# Fitting a nanobody to the surface of CmpD

A protein surface that mixes oily side chains with charged and polar groups poses a double problem. A binder must cover the nonpolar parts closely, yet compensate any polar group it shields from water. Our site is such a surface on CmpD, a bacterial bicarbonate transport ATP-binding protein, and the binder is a 113-residue nanobody. All structures here are models, so read every effect on binding as computed rather than measured.

Target sequence: MRMPNEQMIAVAAGTSDALVEVDRVSIQFPGSRGRGTVVAVEDVCVSIRRGEKFVLLGPSGCGKSTLLTAIGGFIPVSSGEIRVDGKAVTRPSMNRVLVFQDFAQLLPWRTVVNNVEWAIAKRWPKMGAKERAERACHYIERVGLGVQAQQYPNTLSGGQKQRCAIARAFAIQPEILLMDEPFGALDAINREKMQHELNRLWDAEDKRVTIAFVTHDVNEAVHLGHRVMVMSRGPGRLRALVDNPNVGSPPHDASALKLVDELRELLKDTP

Starting nanobody: DVQLVESGGGLVQPGGSLRLSCAASESVLYPYMDAWYRQGPGEQRELVAVIIQLILIDYADSVKGRFTISRDNAKNMVYLLMSNLRPEDTAVYYCNRNSKGPWGQGTQVTVSS

A model of the two together, with the target as the first chain:
């Protein structure tokens, strides 16, 4: 069992390859009906390397989505600091783009390609219409939606909707892509297909995008994450930080299966 | 559970304006999306305005240029300013942060001469 400790955690200032630095971060909310304070995340130190797929793994309610949301600048931290590319994160930015489980994130009044063009236009308002359309089509083709480009979201399967959301996110070249259980509404077969597609898309980029990925699915963590952060619940704390050399390994690879077993044991030990 | 409470509806003449408000019962939300939906008589609920990631705003064509969605993060409030209202805007308006429930009671907007 790996225990979190300060010696194993790359602490912010001093790693030249860190993109995200979570420096002694706690996040608190007012309790329901004025009942004190809920501590969602407490005293977390961790960094995410540039170009890394980093997974936050833990049980429901452990603060993994709260921490992800704070990295994006969508909620403030209560103490400590989050830095991205050396700059404190205090507000949302299109440099930190979110993909989440709810398919409503696609604009229903826009076609598949227009959903992607919309984000490109917001990111680069001065880009010409021809260049914008070509860029949108490029990412739509890369996620396998070329045939559906002129269709609307209501005609798509759940997997196709998530492919569109991923294309939209990649098309605007974020510094970090934040994914909050993005495949949670898919069945196991389609989830596995989406995991493989995400790995392929990530690997094909000239400059590999940094991804922070929240899940409770151990197999997903092992398929995607170069490192896996296991969080305890109530309040969320760093329980373990595990290196994963198995990203991209074939199904049923022995070392990948061993890591799955290790992570399952770590999750059993979290409160 | 978080409860969303809509308010600000009413009866208004064509061309009039209303400002709808959406209050959440708790501040512990992970709102990746803030949205206003509406449901006319005998119709399905439809999305009309959205904020994605607190900064990316878009509207259905039927309301573009007339409706403005906004959010006050300090108050955890979402608003829909509706101007130049038309009879076809008559509906129960709902706020939500996903396409599924739970839905609030909504707030009725009626546009008639």
């Amino acid at each position: 069992m790996r225990m979190p400790n300060e010696q194993m955690i790359a602490v912010a200032a001093g790693t030249s390859d860190a993109l995200v630095e979570v420096d002694r971060v706690s996040i608190q909310f007012p309790g329901s009906r004025g009942r004190g304070t809920v501590v969602a995340v407490e005293d977390v130190c961790v960094s995410i390397r540039r170009g890394e797929k980093f997974v936050l793994l833990g049980p429901s309610g452990c603060g993994k989505s709260t921490l992800l949301t704070a990295i994006g600048g969508f909620i403030p931290v209560s103490s400590g600091e989050i830095r991205v590319d050396g700059k404190a994160v205090t507000r949302p930015s299109m440099n930190r783009v979110l993909v989440f489980q709810d398919f409503a994130q696609l604009l229903p009044w826009r076609t598949v390609v227009n959903n992607v063009e919309w984000a490109i236009a917001k990111r680069w308002p001065k880009m010409g219409a021809k260049e914008r359309a070509e860029r949108a089509c490029h990412y739509i083709e890369r996620v396998g939606l070329g045939v559906q480009a002129q269709q609307y979201p209501n005609t798509l399967s759940g997997g196709q909707k998530q492919r569109c959301a991923i294309a939209r996110a990649f098309a605007i070249q974020p510094e970090i892509l934040l994914m909050d259980e993005p495949f949670g509404a898919l069945d196991a077969i389609n989830r596995e297909k989406m995991q493989h597609e995400l790995n392929r898309l990530w690997d094909a980029e000239d400059k590999r995008v940094t991804i922070a990925f929240v899940t409770h699915d151990v197999n997903e963590a092992v398929h995607l994450g170069h490192r896996v952060m296991v969080m305890s619940r109530g309040p969320g704390r760093l329980r373990a930080l595990v290196d994963n050399p198995n990203v991209g390994s074939p199904p049923h690879d022995a070392s990948a299966l061993k890591l799955v077993d290790e992570l399952r044991e770590l999750l059993k030990d979290t409160p | 559970d978080v409860q969303l409470v809509e308010s600000g509806g009413g009866l208004v003449q064509p061309g009039g304006s209303l400002r709808l408000s959406c209050a959440a019962s708790e501040s512990v939300l992970y709102p990746y999306m803030d949205a206003w939906y509406r449901q006319g008589p005998g119709e399905q609920r439809e999305l009309v305005a959205v904020i994605i990631q607190l900064i990316l705003i878009d509207y259905a064509d039927s309301v573009k240029g007339r409706f403005t969605i906004s959010r006050d993060n300090a108050k955890n409030m979402v608003y829909l300013l509706m101007s130049n209202l038309r009879p076809e805007d008559t509906a129960v308006y709902y706020c939500n942060r996903n396409s599924k429930g739970p839905w609030g009671q909504g707030t009725q907007v009626t546009v008639s001469s």

Numbering is sequential along each chain and follows no antibody scheme. Initially, the binder's CDR1 loop lies near target T69, F100 and D180, CDR2 stretches from target F74 to W109 and W118, and CDR3 meets target D102.

## Design 1

V28->I/Q53->N/N98->Y is predicted to boost binding over the start and becomes the running best. In CDR2, the shorter N53 gives up target V97 but still packs against F74 and L98 and hydrogen-bonds to the L98 backbone. Binder I28 in CDR1 loses target F29, while binder Y98 in CDR3 finds no stable partner. These contacts do not explain the gain.

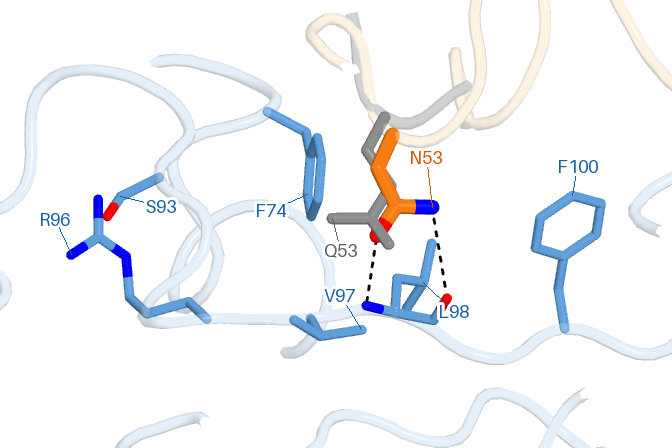
Q53->N near target F74, V97 and L98, with the old side chain gray, the new one orange and target residues blue. In every panel, a dashed line is a polar contact in that particular model; only those that persist from model to model count as bonds in the text.

## Design 2

With Y32->L/N53->Q/S99->G, computed binding goes down, and design 1 stays. Binder Y32 had hydrogen-bonded to target T69 and D180 while packing against L98 and F100. Leucine, smaller and without a hydroxyl, retains only F100, a plausible cost. Binder Q53 preserves the asparagine's contacts, and position 99 in CDR3 remains marginal.

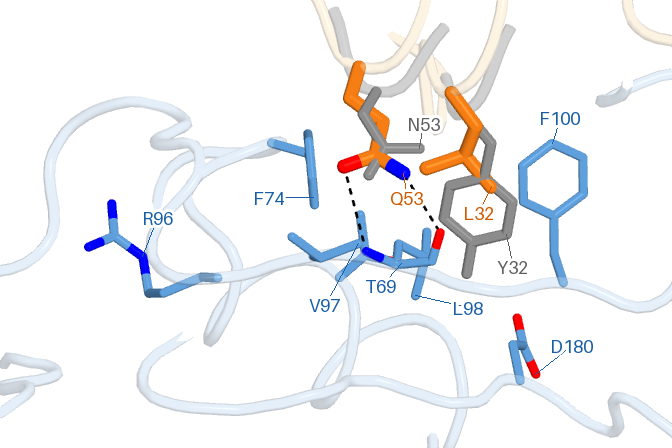
N53->Q and Y32->L among target T69, F74, L98, F100 and D180.

## Design 3

S27->P/L54->K/S99->F is predicted to diminish binding and is set aside. Binder P27 in CDR1 gains target P30, while K54 in CDR2 still packs on target F74 and P92 and adds a hydrogen bond to the F74 backbone. Binder F99 has no steady contact. The decline is not evident from these contacts, although placing a charge beside nonpolar rings may carry a desolvation cost.

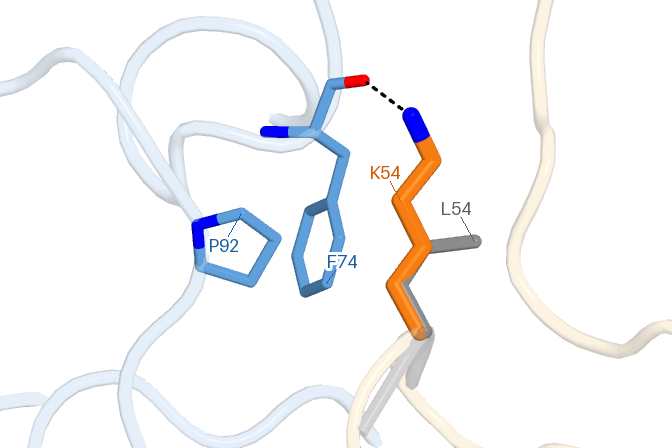
L54->K beside target F74 and P92.

## Design 4

Computed binding goes down for Y30->T/Y32->F/Y59->H, so design 1 remains. Binder Y30 had packed on target S65 and T66 and hydrogen-bonded to T66, whereas threonine makes no stable contact. Binder F32 keeps target L98 and F100 but, lacking the hydroxyl, loses T69 and D180. In CDR2, H59 loses a backbone hydrogen bond to target W109. Any of these losses could contribute.

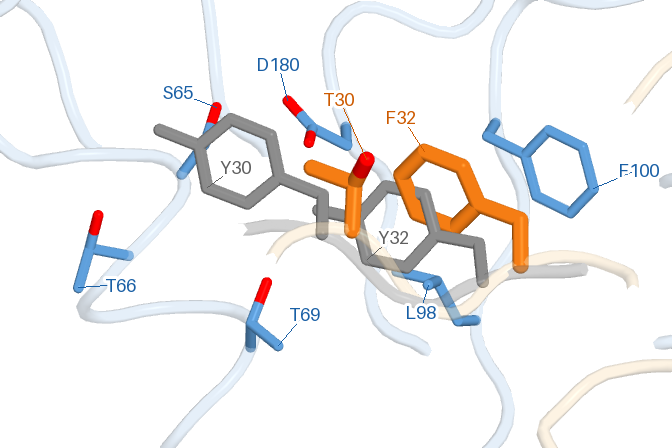
Y32->F and Y30->T near target S65, T66, T69, F100 and D180.

## Design 5

Y30->L/M33->W/L56->A/Y59->Q is predicted to diminish binding sharply and is discarded. Binder L30 only grazes target T69, and W33 in CDR1 trades target F100 for Q105 while keeping A104. In CDR2, the small A56 retains target W118 but loses M94 and K122, probably leaving nonpolar surface uncovered. Binder Q59 also loses the backbone bond to target W109.

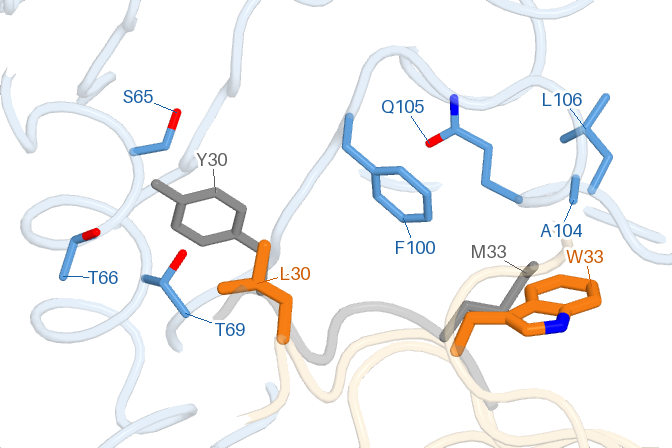
M33->W and Y30->L with target S65, T66, T69, F100, A104 and Q105.

## Design 6

For I55->M/S99->D, computed binding goes down, leaving design 1 in place. Binder M55 in CDR2 adds target P92 to the isoleucine's partners, S93 and M94. Binder D99 loses the serine's faint contact with target D102. Repulsion between the two acids or methionine's flexibility might be responsible, but the pair cannot be separated.

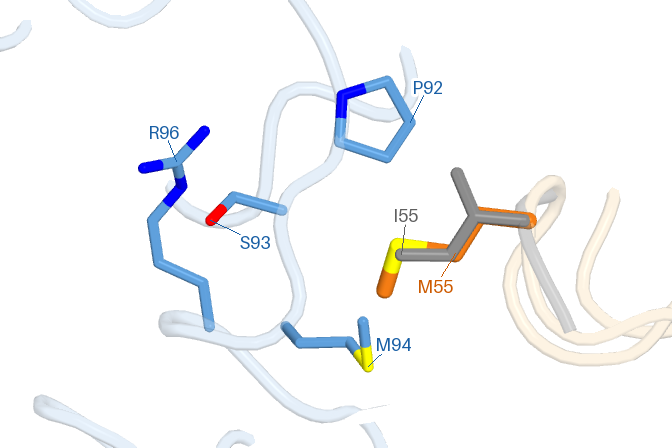
I55->M against target P92, S93 and M94.

## Design 7

M33->P/K100->R is predicted to boost binding and becomes the running best. In CDR3, the lysine had no steady partner, but R100 forms a salt bridge with target D102 and a hydrogen bond to the A104 backbone. Arginine's broad guanidinium group suits such double duty.

Binder P33 keeps target F100 and releases A104. Nearby, binder Y30 leaves target S65, packs on T69 and F100 and hydrogen-bonds to D180, while binder Y32 loses its T69 bond and L98 packing. Either substitution, or both, may supply the gain.

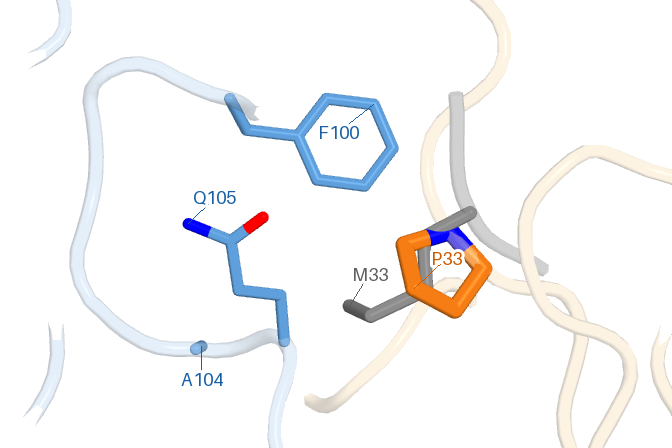
M33->P beside target F100, A104 and Q105.

## Design 8

Computed binding goes down with Y30->H/I55->V, and design 7 stands. Binder H30 loses the tyrosine's packing on target T69, F100 and D180, together with the D180 hydrogen bond, perhaps because histidine has a shorter reach. Binder V55 keeps target P92 but loses S93 and M94. Elsewhere, binder R100 loses its bond to target A104.

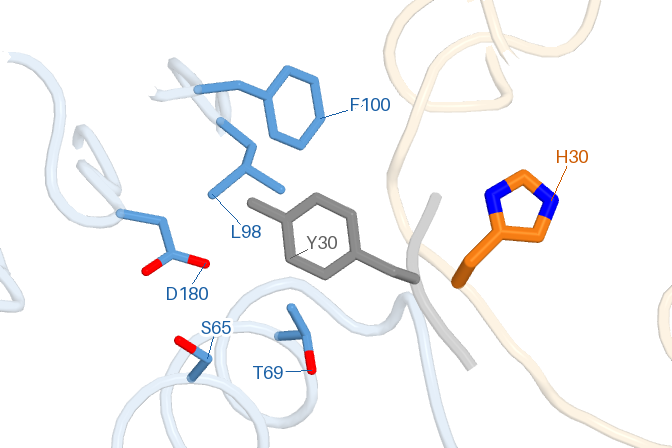
Y30->H near target T69, F100 and D180.

## Design 9

L54->G/I55->V/L56->F/S99->G is predicted to boost binding, replacing design 7 as the running best. Binder F56 retains target M94, W118 and K122 and extends to V97 and I172. A larger aromatic side chain plausibly fills this mostly hydrophobic pocket better, although no design tests it alone.

Binder G54 only brushes target F74 and P92, where leucine had packed, and position 99 stays clear of the target. Binder V55 now keeps target P92, S93 and M94, so its losses in design 8 evidently depended on context.

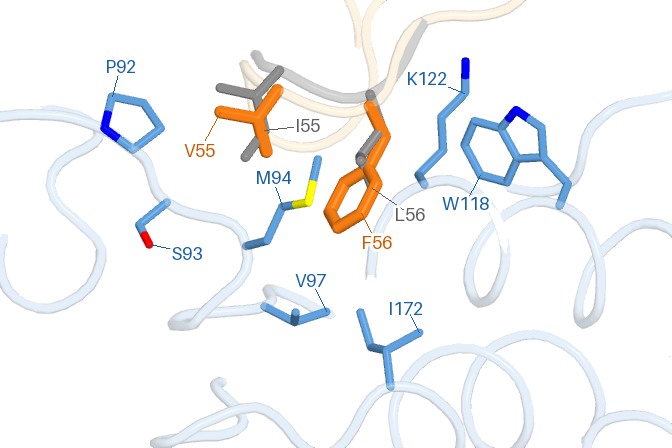
L56->F and I55->V among target P92, M94, V97, W118, K122 and I172.

## Design 10

With P31->G/Y59->W/Y98->W, computed binding goes down steeply, and design 9 is kept. Binder P31 in CDR1 had packed on target T69, F74 and L98, which glycine merely skims. Binder Y30 also loses target F100 and D180, suggesting that proline supports the loop.

In design 9, binder Y98 packs on target A104 and Q105 and hydrogen-bonds to the L106 backbone. Tryptophan packs there but lacks that bond. Binder position 59 only grazes target W109, before and after.

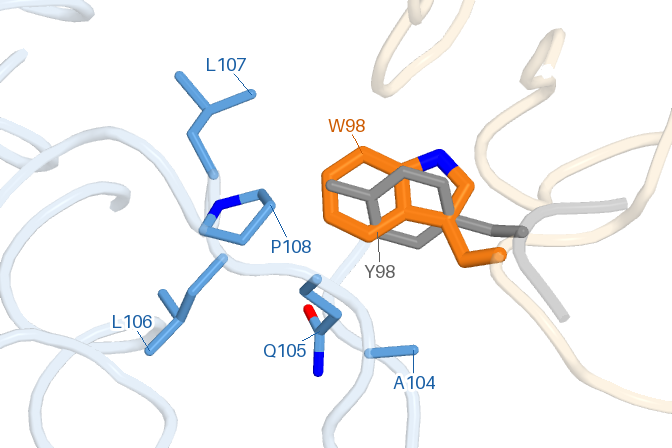
Y98->W along target A104, Q105 and L106.

## Design 11

N53->Q/V55->I/F56->L/Y98->N is predicted to diminish binding greatly and is not carried forward. All four substitutions restore starting residues. Binder L56 withdraws from target V97 and I172, and binder N98 loses the L106 backbone bond and most packing on A104 and Q105. Binder Q53 exchanges target F74 for V97, while I55 matches valine's contacts. Losing the two aromatic rings is a likely cause.

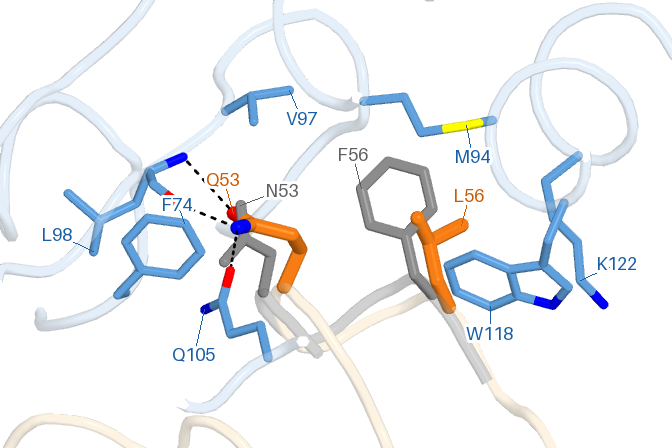
N53->Q and F56->L with target F74, M94, V97, L98, W118 and K122.

## Design 12

Y32->P/I57->V makes computed binding go down, so design 9 remains. Binder P32 touches target F74 in place of F100, while neighboring P31 shifts from target T69 and F74 to F100. In CDR2, V57 loses the backbone hydrogen bond to target K122. Valine has the same backbone atoms as isoleucine, so this loss points to a shifted pose.

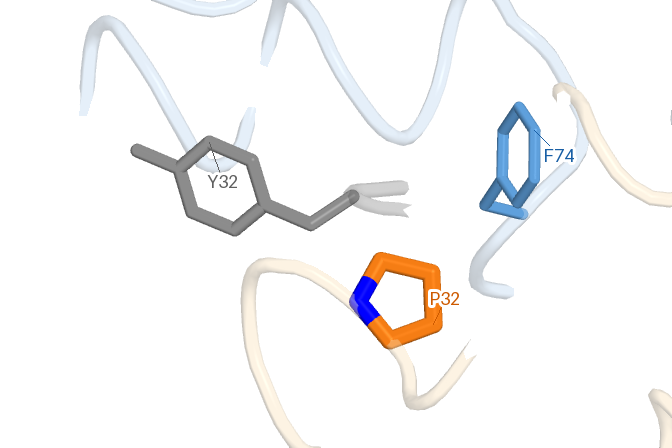
Y32->P beside target F74, with the old binder laid onto the new pose.

## Design 13

Y59->R/Y98->N is predicted to diminish binding and is dropped. Binder R59, like the tyrosine, hardly contacts target W109. Binder N98 hydrogen-bonds to the target's A104 backbone but gives up the ring's packing and the L106 bond, while binder R100 loses its own A104 bond. As in design 11, asparagine appears too small to replace tyrosine.

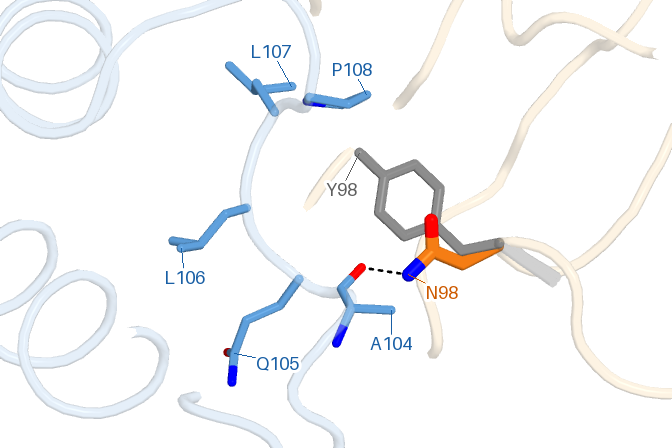
Y98->N along target A104, Q105 and L106.

## Design 14

Computed binding goes down markedly for P31->I/V50->I/V55->N/Y59->T, which is also set aside. Binder I31 loses target T69, F74 and L98, and binder Y30 again loses F100 and its D180 bond, echoing design 10. Polar N55 detaches from target P92, S93 and M94. In CDR2, I50 packs more closely on target W109 and T59 stays marginal, evidently too little to compensate.

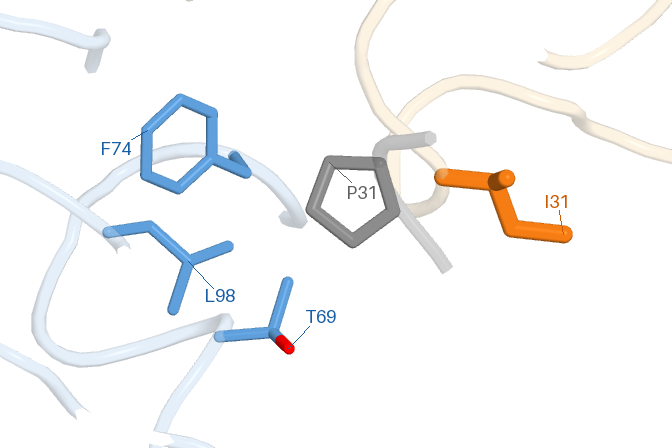
P31->I near target T69, F74 and L98.

## What the predictions favor

Design 9 is the overall best, carrying the substitutions of designs 1, 7 and 9. It has a confidently modeled interface and far better predicted binding than the start.

Final nanobody: DVQLVESGGGLVQPGGSLRLSCAASESILYPYPDAWYRQGPGEQRELVAVIINGVFIDYADSVKGRFTISRDNAKNMVYLLMSNLRPEDTAVYYCNRYGRGPWGQGTQVTVSS

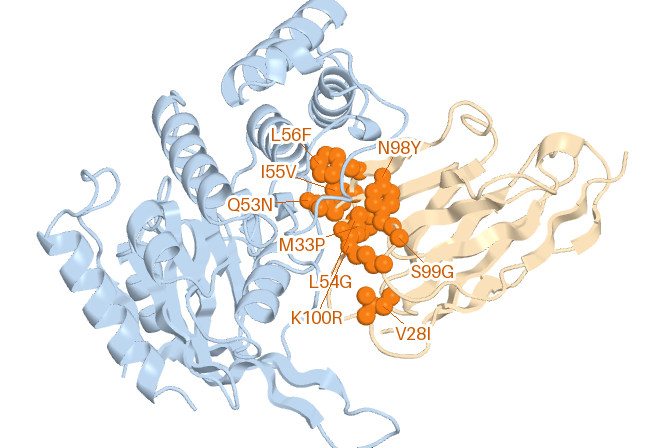
The final complex, with the target pale blue, the binder pale orange and side chains that differ from the start as orange spheres.

Substitutions always came in groups, so preferences at single positions are inferences. In CDR1, the predictions favor binder Y30 reaching target D180, a rigid P31 against target T69, F74 and L98, and Y32 and P33 against target F100.

In CDR2, they favor a short amide at 53 for the target's L98 backbone, a branched nonpolar residue at 55, and phenylalanine at 56 in the pocket around target V97, W118 and I172. Binder D58, never varied, hydrogen-bonds to target W109 and forms a salt bridge with R110. In CDR3, they favor tyrosine at 98 for target A104 through L106, and arginine at 100 for target D102.

The models argue against replacing the tyrosines at binder positions 30, 32 and 98, removing proline at 31, shrinking 56 or making 55 polar. Added contacts alone are an unreliable guide, as designs 3 and 6 show. This site appears to reward close nonpolar packing, with polar groups placed to meet the target's acids and exposed backbone.